# Fitting a helical minibinder to a winged helix domain

How can a small protein hold on to a helical surface rich in alanine and leucine? Such a site offers nonpolar area but few side chains for hydrogen bonding, so a binder has to match its shape while accommodating the polar groups around it. The target here is a winged helix DNA-binding domain-containing protein from Actinomycetes, and the binder has 68 residues in two helices. None of these binders has been made or assayed, and every structure and binding effect is a prediction.

Target sequence: MTTKSGAPDPDVLEPDEAFGTLPKLKLAAFLAGCAEAEFGTVAETCAIAGPTLSKAATALEEAGYVRIRKGHVGRRPRTWLSLTAEGRTAFDRHLAALARLTEAGRAQAENVQQ

Starting binder: MPEMSEEEWERFERNFSRRMRRFRREVEEALRRPGGSRDSSALKQAMELLEFYMEMIRRAEEIRRRNR

Modelled complex:
């Protein structure tokens, strides 16, 4: 019998729904390792189709976690993506929440049905 | 062609690996406890992210090898 879970605030431990799809999660994870990355580089490196990446980036921008910067190289428009300071913090919290919920999910499953 | 310099790949690998090694350790520790969860959506998401981590490390290694 063990009761030493010391889990603090449930609000701190909840996964952030903004990262709730795989494209959003991959995008955030990749950008967390970069200062900034060009849209095509992200799409190719992470194997995310352009329309899917565009939707994920827009959703994260609406959450305040991604900055979308537009410009040009010659006459071609180019788009760059980066995490905001809030986005970097939110992603790190999301990782912590996922790790903690793996432990808590077991306790919950034992208490509820199959 | 995508333009990620050798310096950008190195920085990415360093920052990404530090986060993912800590995360992997925490997930592995949770799974070692008696009765670790199998049906958690959090576990599914964690496994997907760790798979992505391994893919990115392989790509970074390929770039470094070509640099020799």
């Amino acid at each position: 019998m063990t009761t030493k879970s010391g889990a603090p605030d449930p609000d701190v431990l909840e996964p952030d729904e903004a990262f709730g799809t795989l494209p959003k999660l991959k995008l955030a994870a990749f950008l967390a390792g970069c200062a900034e990355a060009e849209f095509g580089t992200v799409a190719e490196t992470c194997a995310i189709a352009g329309p899917t990446l565009s939707k994920a980036a827009t959703a994260l921008e609406e959450a305040g976690y991604v900055r979308i910067r537009k410009g040009h190289v010659g006459r071609r428009p180019r788009t760059w993506l980066s995490l905001t300071a809030e986005g970097r913090t939110a992603f790190d919290r999301h990782l912590a929440a996922l790790a903690r919920l793996t432990e808590a999910g077991r306790a919950q499953a034992e208490n509820v049905q199959q | 062609m995508p333009e990620m310099s050798e310096e950008e790949w190195e920085r990415f690998e360093r920052n990404f690996s530090r986060r993912m090694r800590r995360f992997r350790r925490e997930v592995e520790e949770a799974l070692r406890r008696p009765g670790g969860s199998r049906d958690s959506s959090a576990l599914k998401q964690a496994m997907e992210l760790l798979e992505f981590y391994m893919e990115m490390i392989r790509r970074a290694e390929e770039i470094r090898r070509r640099n020799r």

Each candidate is made from the running best and compared with it. Swaps always refer to binder positions.

## The first helix and the leading loop

What does E3D+A30S do to the starting design? It is predicted to strengthen binding and becomes the running best. In the first helix, the binder's Ala30 only grazes the target, whereas Ser30 hydrogen-bonds to the backbone of target Ala99 and rests against Arg100 and Leu101. A small hydroxyl plausibly suits this exposed backbone. In the loop, Asp3 gives up Glu3's backbone hydrogen bond to target Thr41 and lies near the like-charged Glu38. Neither swap can be credited alone.

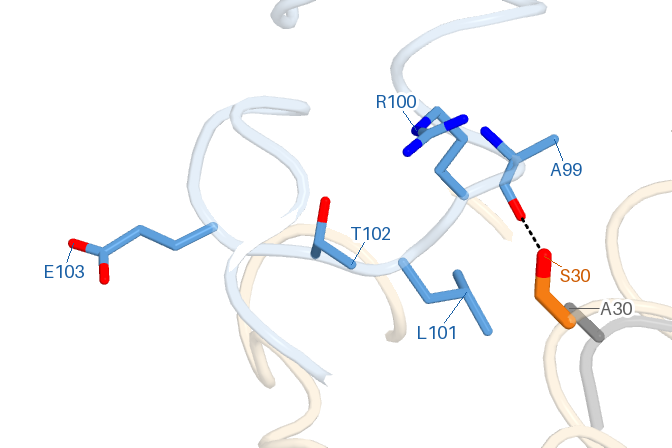
A30S beside target Ala99 through Glu103, with the old side chain gray, the new one orange and target residues blue. These views use one predicted model apiece and draw its polar contacts as dashes; some don't hold up in repeat predictions, and the text doesn't count them.

## Contacts along both helices

How does W9L+Q45L+E48L fare? Predicted affinity decreases sharply. The binder's Trp9 lies against target Thr45, a contact the smaller Leu9 does not sustain. In the second helix, Leu45 and Leu48 keep their predecessors' contacts with target Leu98 and Leu22. Losing the large ring may be the cost, although two new leucines could also make the helix surface too greasy.

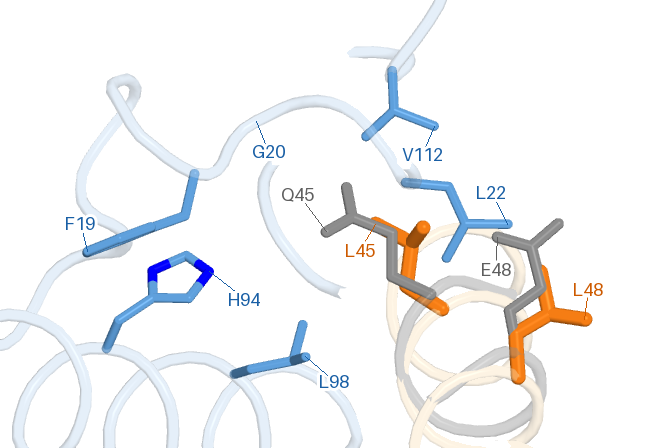
Q45L and E48L near target Leu22, His94 and Leu98.

What follows from N15D+A42I+F52M? The set is predicted to be strongly deleterious, and no reliable binding arrangement emerges. In the running best, Asn15 brushes target Gly33, Ala42 sits against target Leu101, and Phe52 covers target Lys26, Ala29 and Cys46. Isoleucine may crowd alanine's space, and flexible methionine may be a poor substitute for a flat ring.

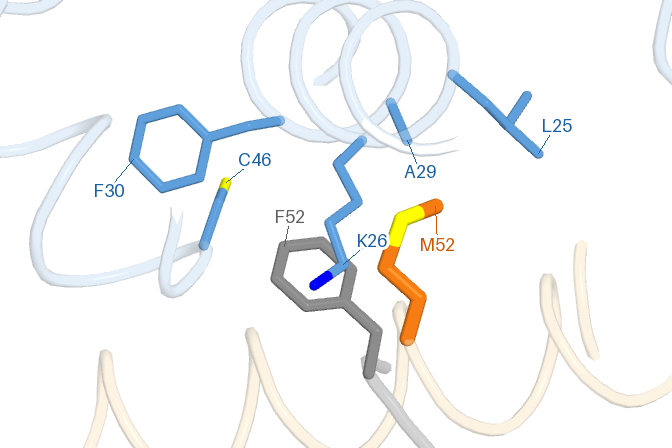
F52M among target Lys26, Ala29, Phe30 and Cys46.

And E26Q+D39W+A46E? This candidate is predicted to weaken binding greatly. Gln26 loses a faint contact with target Ala99. In the loop between the helices, Asp39 forms a backbone hydrogen bond with target Leu101, but Trp39 lies against Gly105 instead. Glu46 puts a charge beside target Leu98 and bonds to the backbone of Ala99. The binder shifts and loses Ser30's hydrogen bond, suggesting that the added bulk displaces it.

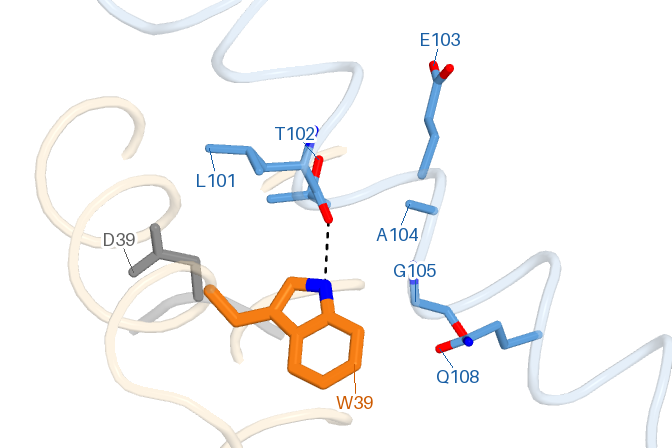
D39W beside target Leu101, Thr102 and Gly105.

What is the effect of F16M+P34Y+Q45R? Predicted affinity increases, and this becomes the running best. The binder's Gln45 touches target Leu98, while Arg45 stretches across Leu22, Leu25 and Leu98 and hydrogen-bonds to the backbone of Gly20. Its long stem and polar tip seem suited to a leucine patch with backbone at its edge. Tyr34 reaches target Glu103, which Pro34 does not, whereas Met16 holds target Ala29, Phe30 and Gly33 more loosely than Phe16. The individual contributions remain unresolved.

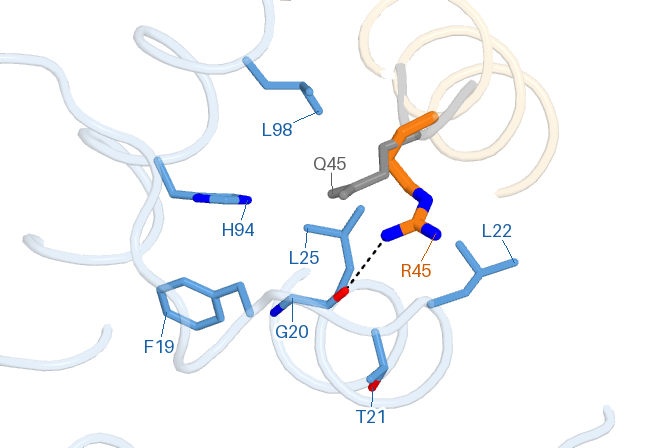
Q45R with target Gly20, Leu22, Leu25 and Leu98.

## The helix surfaces and the leading loop

Does R24K+M54E change anything? It is predicted to be neutral, so the running best stays. Neither helical position makes steady contact with the target before or after, which probably explains why even a new charge is tolerated.

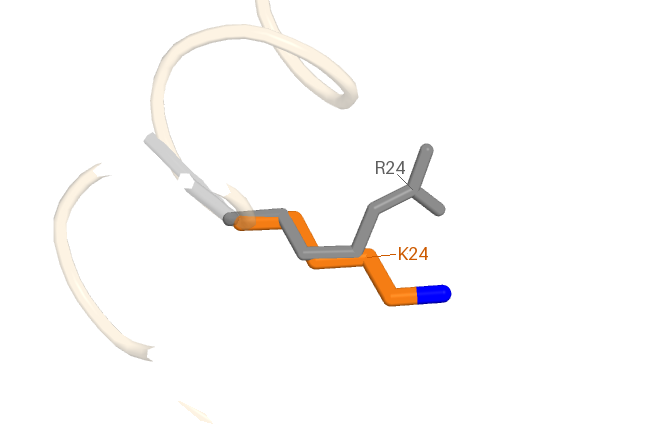
R24K, with no target residue close enough to be drawn.

What happens with D3N+F12E? The pair is predicted to weaken binding severely, leaving no dependable model of the complex. In the running best, Asp3 hydrogen-bonds to target Thr41, Trp80 and the backbone of Glu38, while Phe12 lies over target Phe30, Gly33 and Cys34. Replacing a ring with a carboxylate on that nonpolar patch is the likelier problem, though the swaps are not separated.

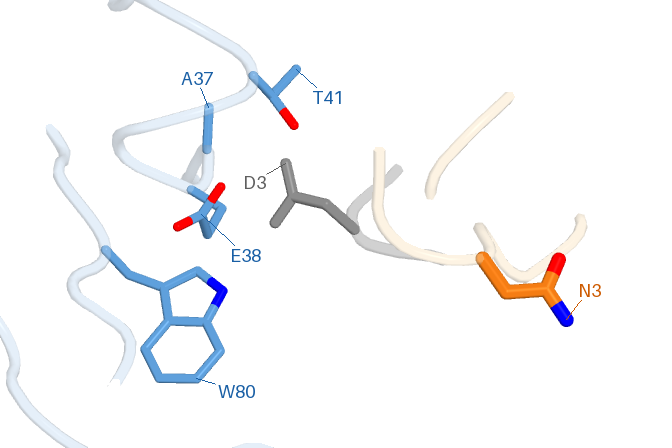
D3N near target Glu38, Thr41 and Trp80, with the variant laid onto the earlier design's pose.

## The ends of the second helix and the connecting loop

How does P2S+A42Y compare? Predicted affinity decreases steeply, and the binder finds no convincing placement. Its Pro2 has no steady target contact, but Ala42 fits against target Leu101 and Thr102. As with isoleucine earlier, a larger side chain may simply not fit there.

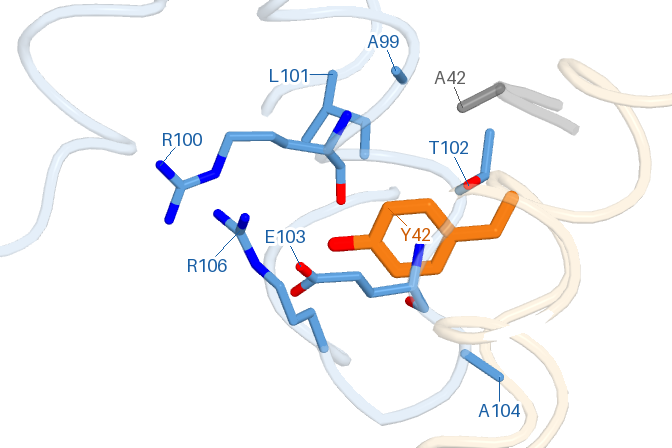
A42Y against target Leu101 and Thr102, with the variant laid onto the earlier design's pose.

What about P2S+A42Y+R59K? It too is predicted to be highly deleterious, without a reliable placement. The binder's Arg59 hydrogen-bonds to the backbones of target Glu44 and Thr45, a bridge that lysine may make less readily. Because the other two swaps already disrupt the modelled complex, this says little about Lys59.

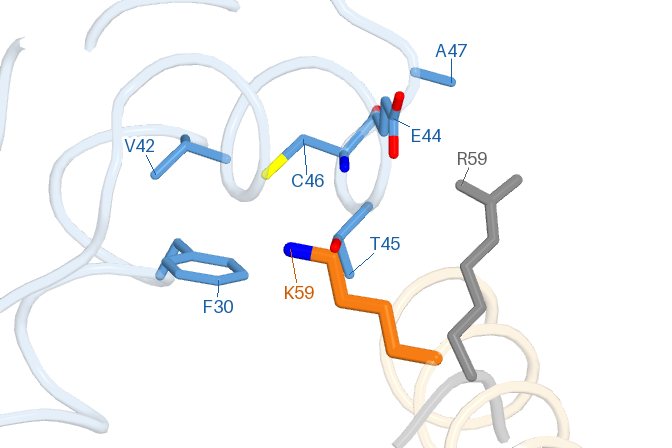
R59K near target Glu44 and Thr45, with the variant laid onto the earlier design's pose.

Where does R33V+R38S leave the design? Predicted affinity is about the same, and the swaps are not kept. Arg33, late in the first helix, and Arg38, in the loop, only skim target Glu103 and Thr102, respectively. Their shorter replacements lose these contacts, which apparently contribute little.

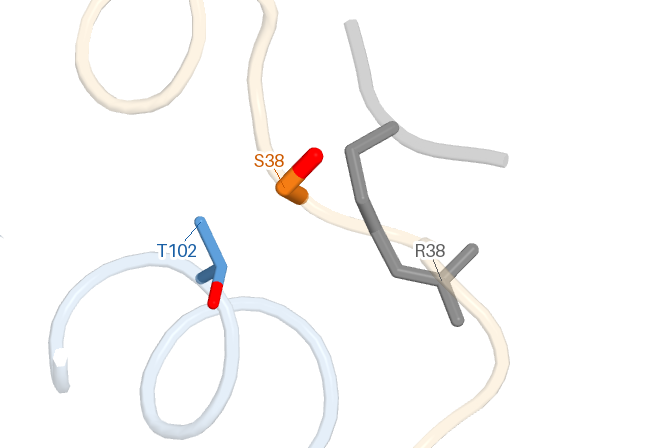
R38S near target Thr102, with the old binder laid onto the new pose.

What comes of Y34F+E48P+R59H? A large decrease in affinity is predicted, with no trustworthy bound arrangement. Phe34 removes the hydroxyl from a ring that lies against target Glu103. Pro48 replaces the glutamate touching target Leu22 and could distort the second helix, since proline lacks a backbone amide hydrogen. His59 may be too short to reach the backbones of target Glu44 and Thr45.

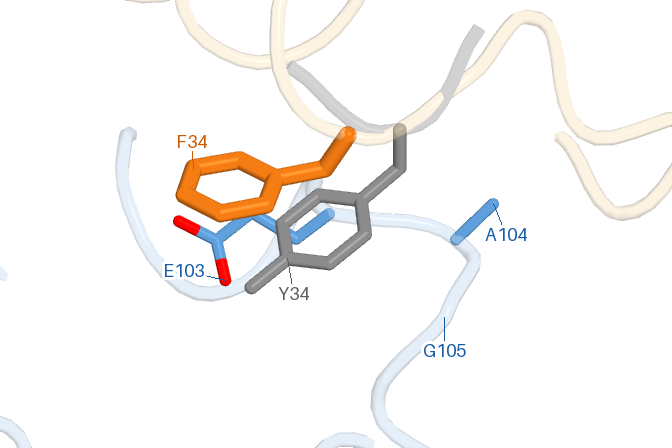
Y34F near target Glu103, with the variant laid onto the earlier design's pose.

## The nonpolar face and its borders

How does the design respond to L49H+F52M+R59E? The combination is predicted to weaken binding drastically, and the complex cannot be modelled with confidence. His49 brings polarity where the binder's leucine meets target Leu25 and Leu95. Met52 again removes the ring over target Ala29, and Glu59 cannot donate arginine's hydrogen bonds to the target backbone. Any of these could be responsible.

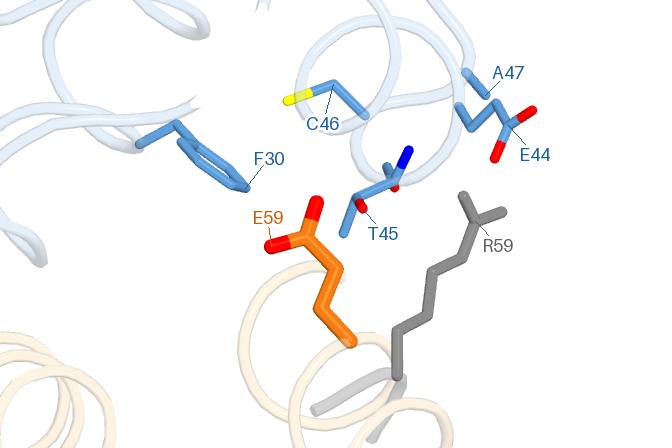
R59E near target Glu44 and Thr45, with the variant laid onto the earlier design's pose.

What does R19N+R45M do? It is predicted to be neutral and is not carried forward. Asn19 gives up Arg19's salt bridge with target Asp92 and only brushes Ala32. Met45 loses the hydrogen bond to target Gly20 and the contact with Leu25, but still covers Leu22 and Leu98. A long side chain may therefore matter more at position 45 than a positive charge.

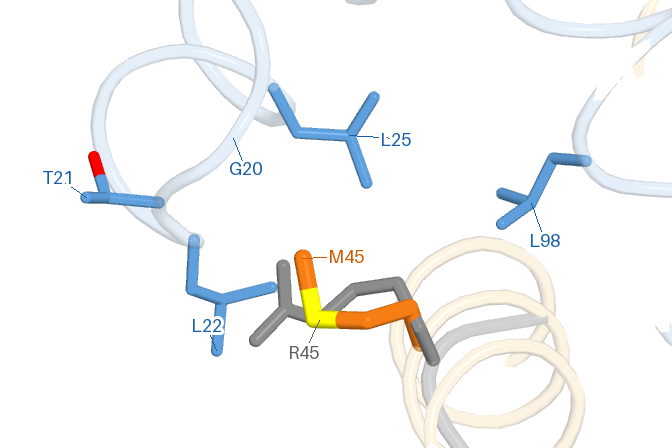
R45M with target Gly20, Leu22, Leu25 and Leu98.

And F12S+V27A? Predicted affinity decreases greatly, with no well-defined complex. Both swaps shrink side chains in the first helix, where Phe12 covers target Phe30, Gly33 and Cys34, and Val27 meets target Ala99. This is the second replacement of Phe12 to accompany such a loss, suggesting that its nonpolar coverage matters.

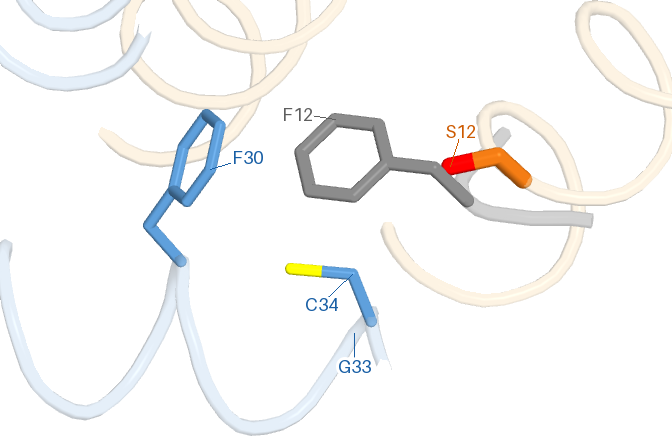
F12S beside target Phe30, Gly33 and Cys34, with the variant laid onto the earlier design's pose.

What is the result of R19V+E48D+L49I? These swaps are predicted to be strongly deleterious. Val19 loses target Ala32 and Asp92, the shorter Asp48 no longer reaches target Leu22, and Ile49 keeps target Leu25 but loses Leu95. The binder shifts, and Ser30's hydrogen bond disappears. Since the salt bridge appears dispensable, poorer packing at positions 48 and 49 is a reasonable explanation.

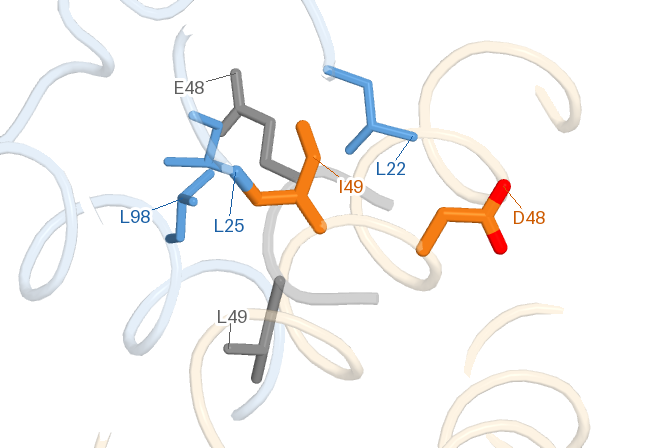
L49I and E48D near target Leu22, Leu25 and Leu98, with the old binder laid onto the new pose.

## The edges of the interface

How does L31K+Y34V fare? No appreciable change in affinity is predicted, and the running best stands. At the end of the first helix, Lys31 grazes target Thr102 just as Leu31 does. Val34 retains the contact with target Glu103 and adds Arg106, so an aromatic ring seems unnecessary there.

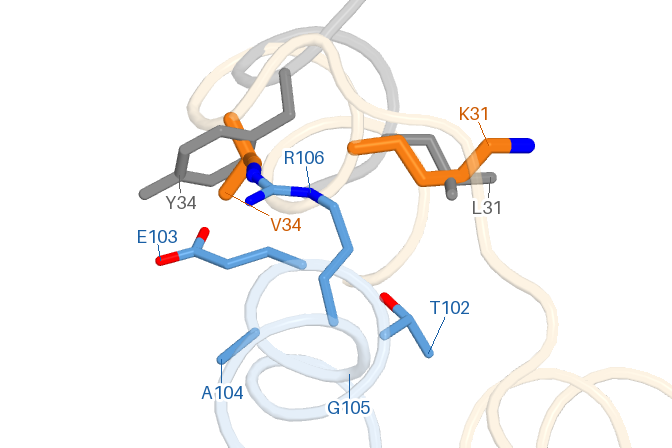
Y34V and L31K near target Thr102, Glu103 and Arg106.

What about R19N+L31I+R45M? This is predicted to be neutral and is set aside. Asn19 again forgoes the salt bridge to target Asp92, while Met45 lies against target Thr21, Leu22 and Leu98. Ile31, like leucine, has only a glancing contact with target Thr102. The match with R19N+R45M alone suggests that this added swap matters little.

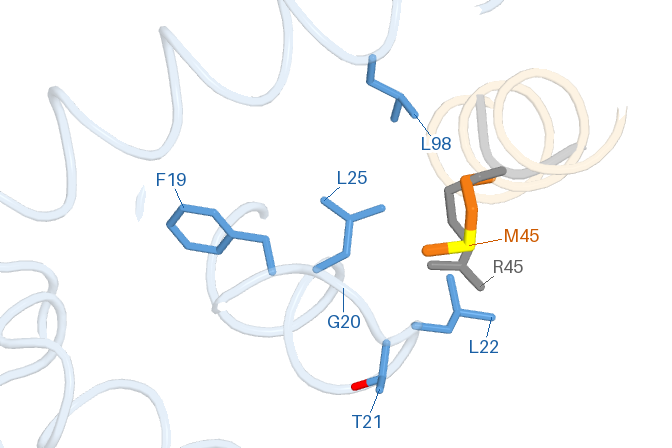
R45M beside target Thr21, Leu22 and Leu98.

What happens with D3A+M16Q+E48K? Binding is predicted to weaken substantially. Ala3 loses target Glu38, Thr41 and Trp80, polar Gln16 loses methionine's light contact around target Phe30, and Lys48 leaves target Leu22. The binder shifts, also pulling its Trp9 off target Thr45 and its Arg45 away from target Gly20 and Leu22. The damage is too widespread to assign to one swap.

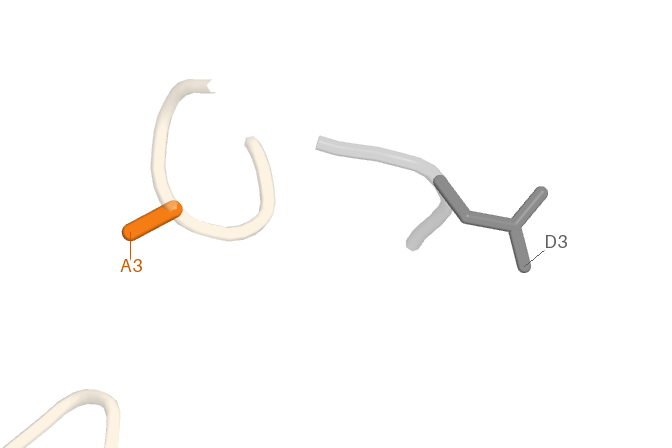
D3A, with the old binder laid onto the new pose and no target residue close enough to be drawn.

How does D3L+E26D compare? The pair is predicted to be neutral and is not adopted. Leu3 touches target Glu38 without any of Asp3's hydrogen bonds, and Asp26, like Glu26, only skims target Ala99. Those hydrogen bonds thus appear optional, making their loss an unlikely sole cause of the earlier declines.

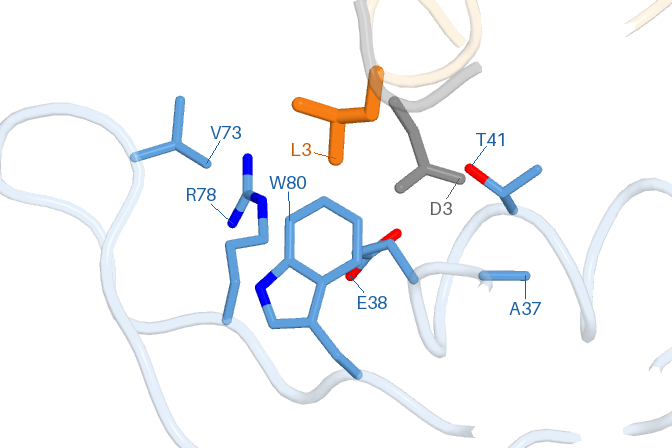
D3L near target Glu38, Thr41 and Trp80.

## The whole interface

The best design carries E3D+A30S and F16M+P34Y+Q45R. It is predicted to bind far more strongly than the start, and its interface is modelled with confidence.

Final binder: MPDMSEEEWERFERNMSRRMRRFRREVEESLRRYGGSRDSSALKRAMELLEFYMEMIRRAEEIRRRNR

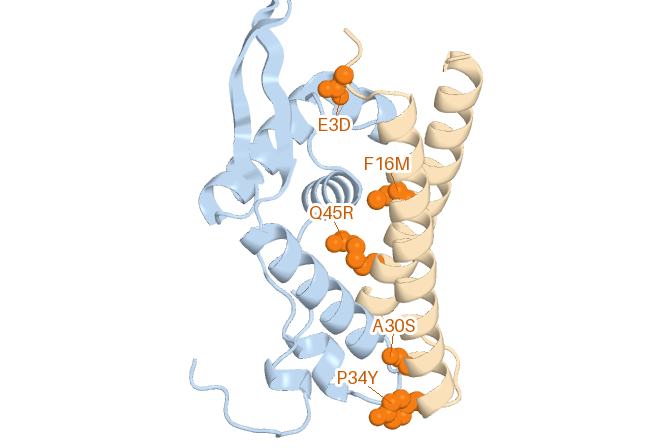
The final complex, with the target pale blue, the binder pale orange and side chains that differ from the start as orange spheres.

What does this target want from a binder? The predictions favor broad nonpolar coverage, with aromatic rings at binder positions 9, 12 and 52 over the target's Ala29, Phe30, Cys34 and Thr45 region, and Leu49 against target Leu25 and Leu95. Binder Phe23 and Met56 extend that coverage, though neither is varied. The favored design also has a small alanine at 42, a long arginine or methionine at 45, and Glu48 reaching target Leu22. Its Ser30 and Arg59 hydrogen-bond to exposed target backbone. Binder positions 24, 31, 33, 34, 38 and 54 tolerate some change, and the polar contacts at 3 and 19 seem optional.

The predictions argue against removing the interface rings, adding bulk at 39, 42 or 46, placing polar groups at 12 or 49, and putting proline within the second helix. Because every candidate combines swaps, these preferences are inferences from groups of changes.